User: The target is a Vibrio cysteine dioxygenase: MTNILPTLIEEIRYNKSEHEINTPSSPFWLKISNLISKITPSELLNATVEHVKQSQYPTGSCIVHENGFFKISLFKDSQTELQIRLHFWPAGSQDTNIHNHRWHFISSIISGSMTFTNWETATDLDSAQDMTLYEVSDASSGLVKTKTNLGSTRLMAHSQYMVNTGTFHYCHKDVFHSGKANQATITLMITGAPTKPSTRVIFHSEARQSVTRTALSAEQQIELMTQATKELTSE

The starting design is a 70-residue minibinder: MSAEDKALAAMFLQFLFAERAELSDDDRAFVEALFRKLNEDGAMDPSLLSADDVRAIRAILQRLDERRAR

Folding the sequences together gives this model.
Amino acid sequence: MTNILPTLIEEIRYNKSEHEINTPSSPFWLKISNLISKITPSELLNATVEHVKQSQYPTGSCIVHENGFFKISLFKDSQTELQIRLHFWPAGSQDTNIHNHRWHFISSIISGSMTFTNWETATDLDSAQDMTLYEVSDASSGLVKTKTNLGSTRLMAHSQYMVNTGTFHYCHKDVFHSGKANQATITLMITGAPTKPSTRVIFHSEARQSVTRTALSAEQQIELMTQATKELTSE
Amino acid sequence: MSAEDKALAAMFLQFLFAERAELSDDDRAFVEALFRKLNEDGAMDPSLLSADDVRAIRAILQRLDERRAR
């Protein structure tokens, strides 16, 4: 039985050019995408628990907000900074903000259903929504986020689509997006290399901006994965 | 054509849709139309892709890569 996580990690560690890393159609990304397209939920979860037990890779951040999702960082390559992450979205959870990323990413919907909305700067002020734009950067080992208010902005949704079990979601690094779980959902995310130093987030003026991040211990991550496995086997 | 091949092609379609400003006019029109066809019921449904669609998506990817290399 092939262990998919060590295989993915080996592919990320293999020497590759900056062009290959930044080109989604490259041989590298085609191989990665093909590998993750064949993963079953049980294989992924079992391999993840095994990897977390054996790994010294620092555990990822977790959004503490009751309706948020959980991120489990499985691997980050020291040379390329490509990452493997697992996201667990409780049913009905959704992003509390509209945001972009420092890198593009590909997510496989291992189990469940997500609705993603992509946003752009409004060209029609009558239909646009007033919001507040922030620049976000890390401080103190990534547990503290520094937000700098960049002023008001206006956005409108330019596309929205649902992605279900067995399909992929791709997100360009500069695209502002937000996600909503239509049901309990597990995704496996592979990121590209970061090409900018910070992200931007956008809130409604009265939106909840108070979010405390708690780093989960390895034991807590295994417990979360055990919970996720039970949900998959019951359904 | 396997379900996995179609799922991968649907992902590439999302990429091409996100990058559509860099496509030729003909390729952009194809990508926009196909993306919306797959989302008619609000869901990205890869099973609606024909083998010809998969090949077209890959050809457009190759053309985009060539344009970026120039």

Where do they meet?

Advisor: The structures and binding outcomes here are all computed from modeled complexes, with nothing measured. Binder helix 1 lies across target strand residues I106, F168 and Y170 and reaches the target helix at L30. Binder helix 2 and the following loop meet target Y161 and M162, while helix 3 touches the target loop at S25.

User: Is the N39Y variant a stronger binder than the starting design?

Advisor: No, it is predicted to be equivalent. In helix 2, asparagine only grazes target Y161. Tyrosine rests against it, but binder Q14 loses its contacts with that ring, perhaps cancelling the gain. The start remains the working design.

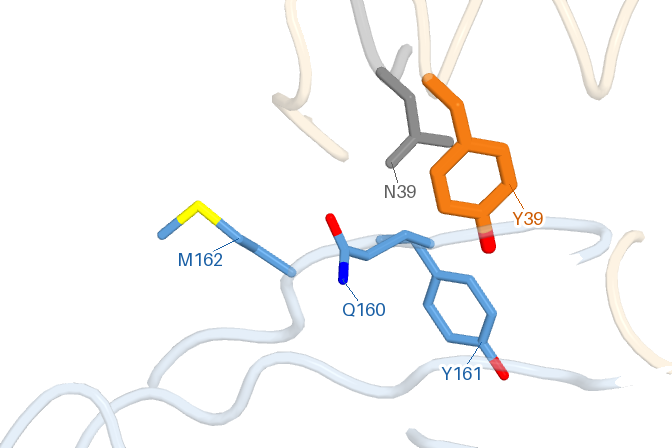
N39Y beside target Q160, Y161 and M162, with the old side chain gray, the new one orange and target residues blue. Dashes in these pictures mark polar contacts in a single prediction; the text follows the consensus of the predictions, so the two can differ.

User: Does the F15W variant bind the target more tightly than the working design?

Advisor: No, predicted binding is weaker. In helix 1, phenylalanine sits against target P24 and Y170. Tryptophan keeps both, reaches target W29 and H104, and hydrogen-bonds to Y170, but binder E19 loses its hydrogen bond to target H172. The larger ring may fit poorly despite touching more.

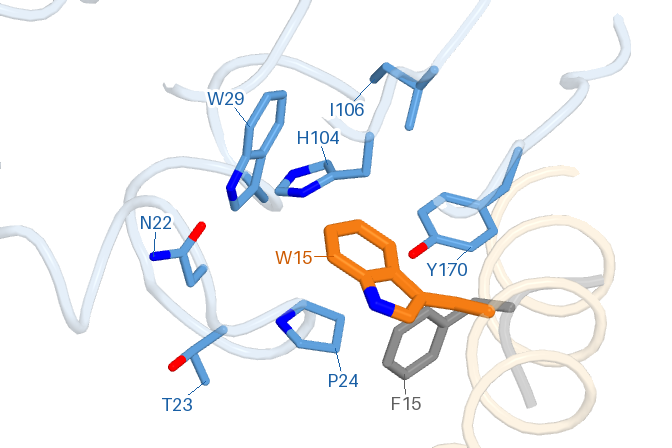
F15W among target P24, W29, H104 and Y170.

User: Does L8M improve recognition of the target?

Advisor: No, predicted recognition is unaffected. This helix 1 leucine skims target S33 and F168, while methionine settles against both and L30. Binder Q14 again lets go of target Y161, possibly offsetting that.

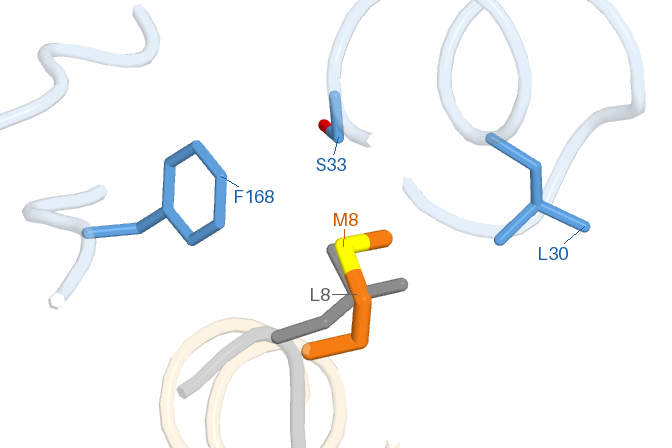
L8M near target L30, S33 and F168.

User: Does the D65Q variant gain or lose affinity?

Advisor: It loses a great deal of predicted affinity. In helix 3, aspartate hydrogen-bonds to target S25, and glutamine does too while also leaning against it. The substitution removes a negative charge, but the contacts do not explain the loss.

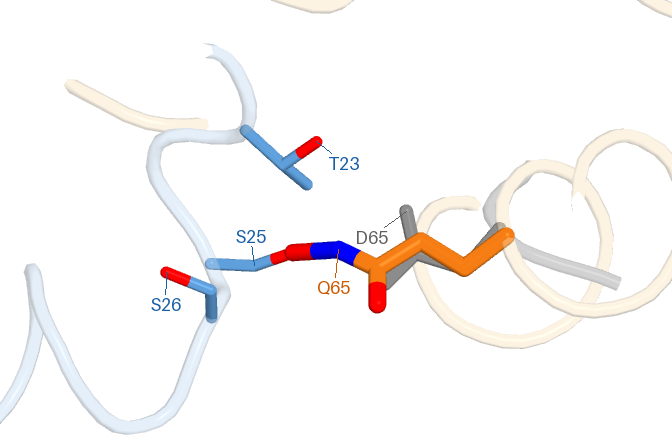
D65Q beside target T23, S25 and S26.

User: Does L8W hurt binding?

Advisor: Yes, it hurts predicted binding badly. Leucine lightly touches target S33 and F168, whereas the tryptophan variant cannot be placed reliably. The bulky indole probably lacks room between the target's helix and strand.

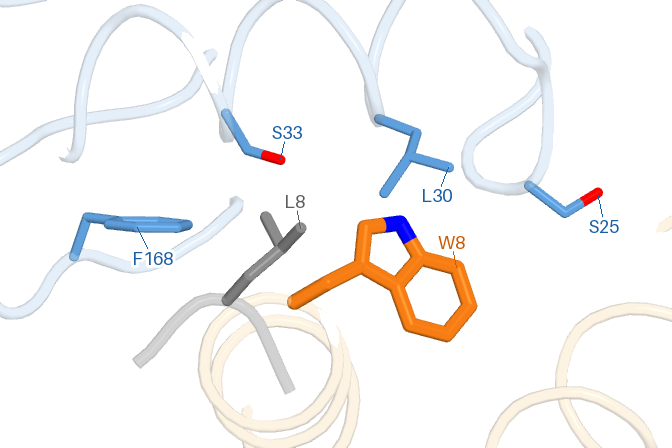
L8W with target S25, L30, S33 and F168.

User: Is A7W+M11R+M44L+P46S a stronger binder than the working design?

Advisor: No, it is predicted to be far weaker, with no dependable bound arrangement. Originally, binder A7 and M11 cover target F168, M11 also meets I106, binder M44 pairs backbones with target M162, and binder P46 touches target T167. Burying a charged arginine in a nonpolar patch could be costly, but no single substitution can be blamed.

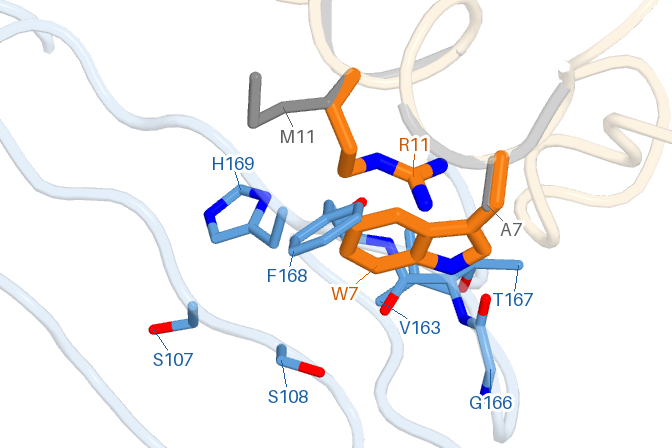
A7W and M11R laid onto the earlier design's pose, near target T167, F168 and H169.

User: Does the A43S variant bind more tightly?

Advisor: No, computed binding is essentially unchanged. The loop alanine rests on target M162, while the more polar serine only brushes M162 and N164. The neighboring backbone pairing may matter more than this side chain.

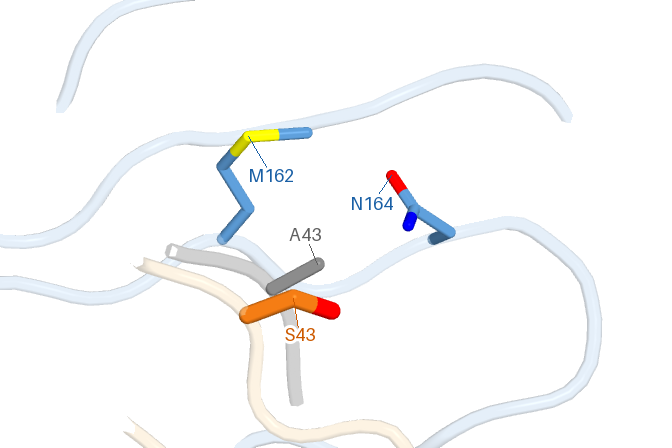
A43S beside target M162 and N164.

User: Does L8V confer improved recognition?

Advisor: Yes, predicted recognition improves greatly, and this becomes the working design. Valine nestles against target S33 and F168, which leucine only skims. Binder E4, Q14 and F15 also gain contact with target S37, H169 and S25, respectively. A compact side chain branching close to the backbone may let helix 1 seat better.

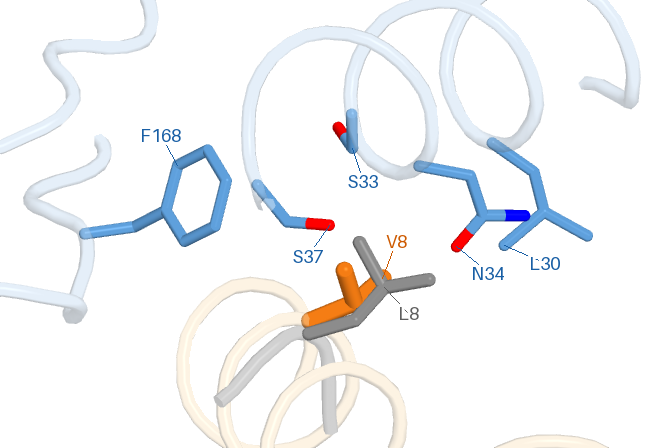
L8V among target L30, S33, N34, S37 and F168.

User: Does adding F15M gain or lose affinity?

Advisor: It gains predicted affinity, so the working design now carries L8V+F15M. Methionine keeps phenylalanine's contacts with target P24, S25 and Y170, while binder E19 shifts its hydrogen bond from target H172 to Y170. Given the tryptophan result, a flexible nonpolar chain seems to suit this spot better than a bulky ring.

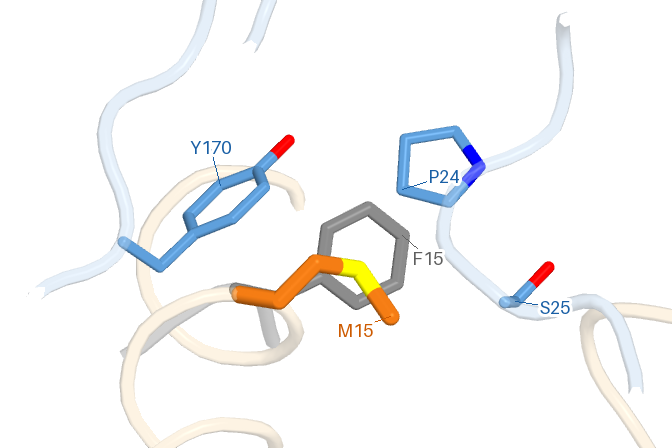
F15M near target P24, S25 and Y170.

User: Does A43S hurt binding in this background?

Advisor: No, modeled binding is essentially unchanged, and alanine stays. Here alanine only grazes target M162, and serine lightly touches M162 and N164, so the hydroxyl appears to offer little.

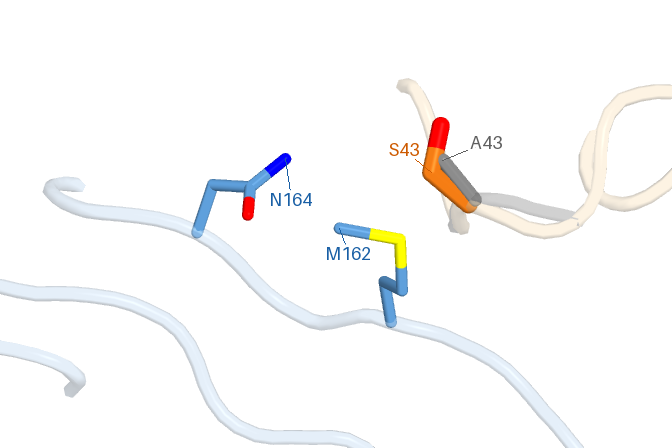
A43S with target M162 and N164.

User: Is Q14V+M15V+R20Q+N39L a stronger binder than the working design?

Advisor: No, it is expected to be far weaker, and its placement is uncertain. Beforehand, binder Q14 hydrogen-bonds to target Y161, H169 and the backbone of F168 and Y170, which valine's side chain cannot do. Binder M15 meets target P24, S25 and Y170, binder R20 hydrogen-bonds to target H158, and binder N39 touches target Y161. Losing the glutamine network is a plausible cause, though it is not isolated.

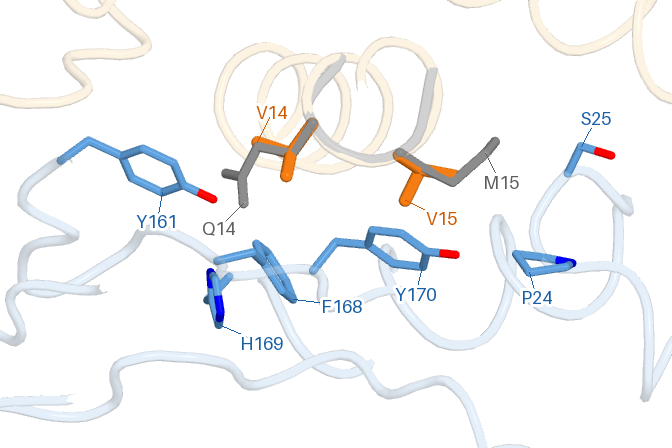
Q14V and M15V laid onto the earlier design's pose, near target P24, S25, Y161, F168, H169 and Y170.

User: Does M11L+A18S+A43S+D65Q bind more tightly?

Advisor: No, predicted binding is about the same, so none is kept. Binder L11 covers target I106, F168 and Y170 as methionine does. Binder S18 meets target Y170 more fully than alanine, and S43 remains peripheral. Binder Q65 trades aspartate's hydrogen bond to target H19 for one to the S25 backbone and rests against P27. D65Q's earlier penalty is either absent or offset here.

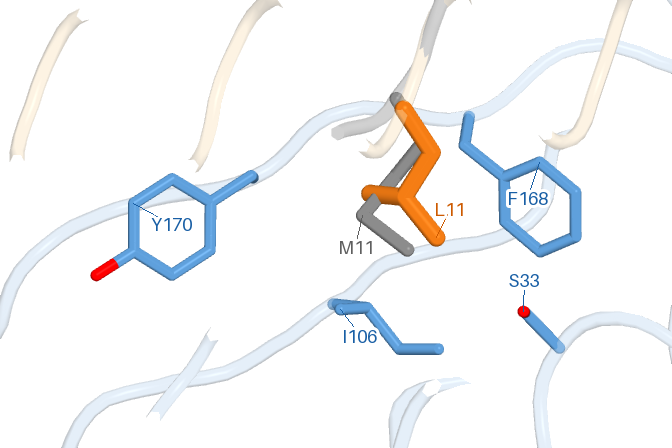
M11L among target S33, I106, F168 and Y170.

User: Does F35Y improve recognition?

Advisor: No, computed recognition is unaffected. In helix 2, phenylalanine lies against target Y161, whereas tyrosine only skims N118, S159 and Y161. Its hydroxyl finds no steady hydrogen-bond partner on the target.

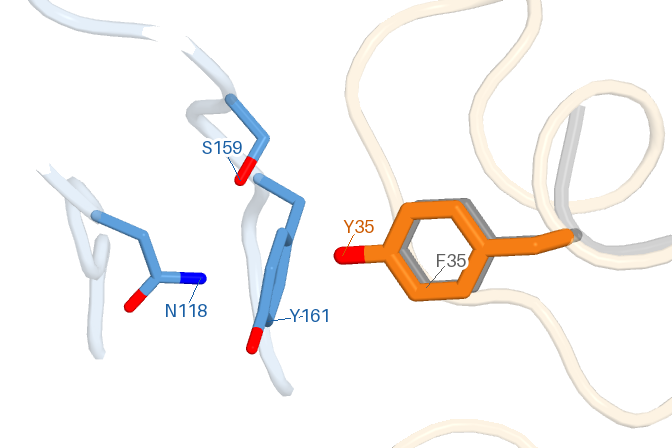
F35Y near target N118, S159 and Y161.

User: Does the V8I variant gain or lose affinity?

Advisor: Neither; predicted affinity is conserved, and valine stays. Isoleucine keeps valine's contacts with target S33 and F168 and adds N34 and S37. Since it matches leucine in size but shares valine's beta branching, shape seems to matter here.

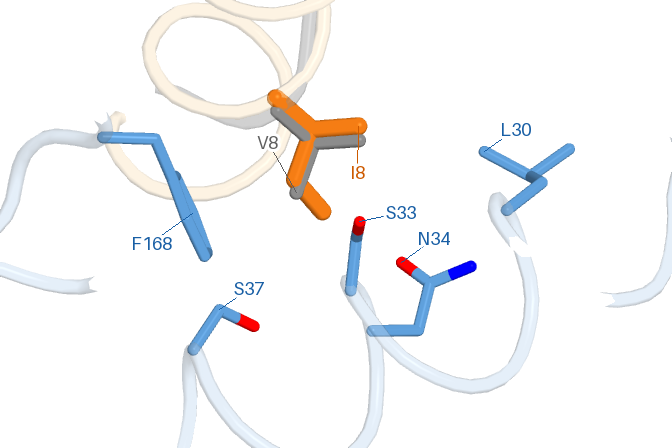
V8I among target S33, N34, S37 and F168.

User: Does F35Y+D41S+S47A+D65Q hurt binding?

Advisor: No, it helps predicted binding and becomes the working design. Binder Y35 exchanges phenylalanine's contact with target Y161 for packing and hydrogen bonding with S159. Binder Q65 again swaps aspartate's bond to target H19 for the S25 backbone and touches P27. Binder positions 41, in helix 2, and 47, in the loop, make no lasting target contact before or after. Neither F35Y nor D65Q helps in its single variant, so the gain may depend on the combination.

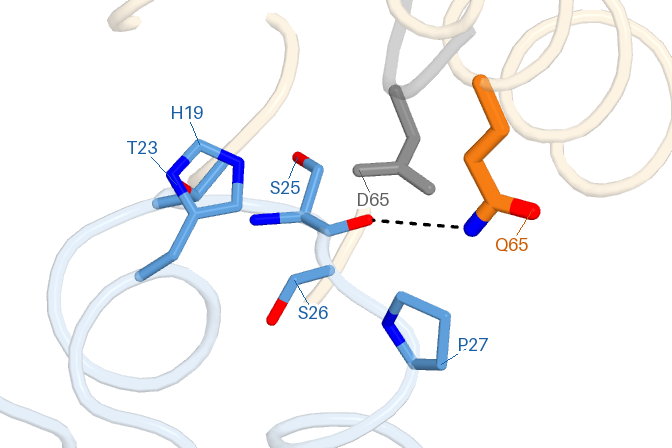
D65Q near target H19, S25, S26 and P27.

User: Which design is best overall?

Advisor: The L8V+F15M+F35Y+D41S+S47A+D65Q design has a confidently modeled interface and is predicted to bind far better than the start: MSAEDKAVAAMFLQMLFAERAELSDDDRAFVEALYRKLNESGAMDPALLSADDVRAIRAILQRLQERRAR

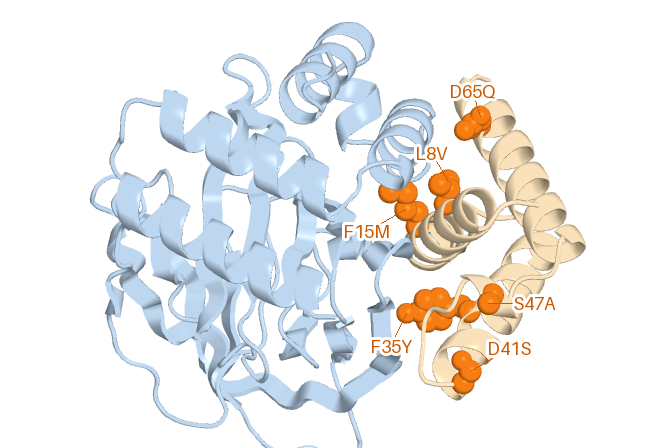
The final complex, with the target pale blue, the binder pale orange and side chains that differ from the start as orange spheres.

User: What does this target want from a binder?

Advisor: The predictions favor a closely seated helix 1. They prefer valine or isoleucine at binder position 8, facing target S33, and flexible methionine at 15, between target P24 and Y170. The best design also keeps a nonpolar residue at 11 over target I106 and F168, glutamine at 14 bonded to the target strand's backbone, and backbone pairing from binder G42 and M44 to target M162.

Binder Y35 and Q65 supply hydrogen bonds to target S159 and S25, but are favored only as a set with D41S and S47A. Binder position 43 accepts alanine or serine. The predictions argue against tryptophan at 8 or 15, against D65Q alone in the starting design and, less certainly, against a charge at 11 or a nonpolar residue at 14.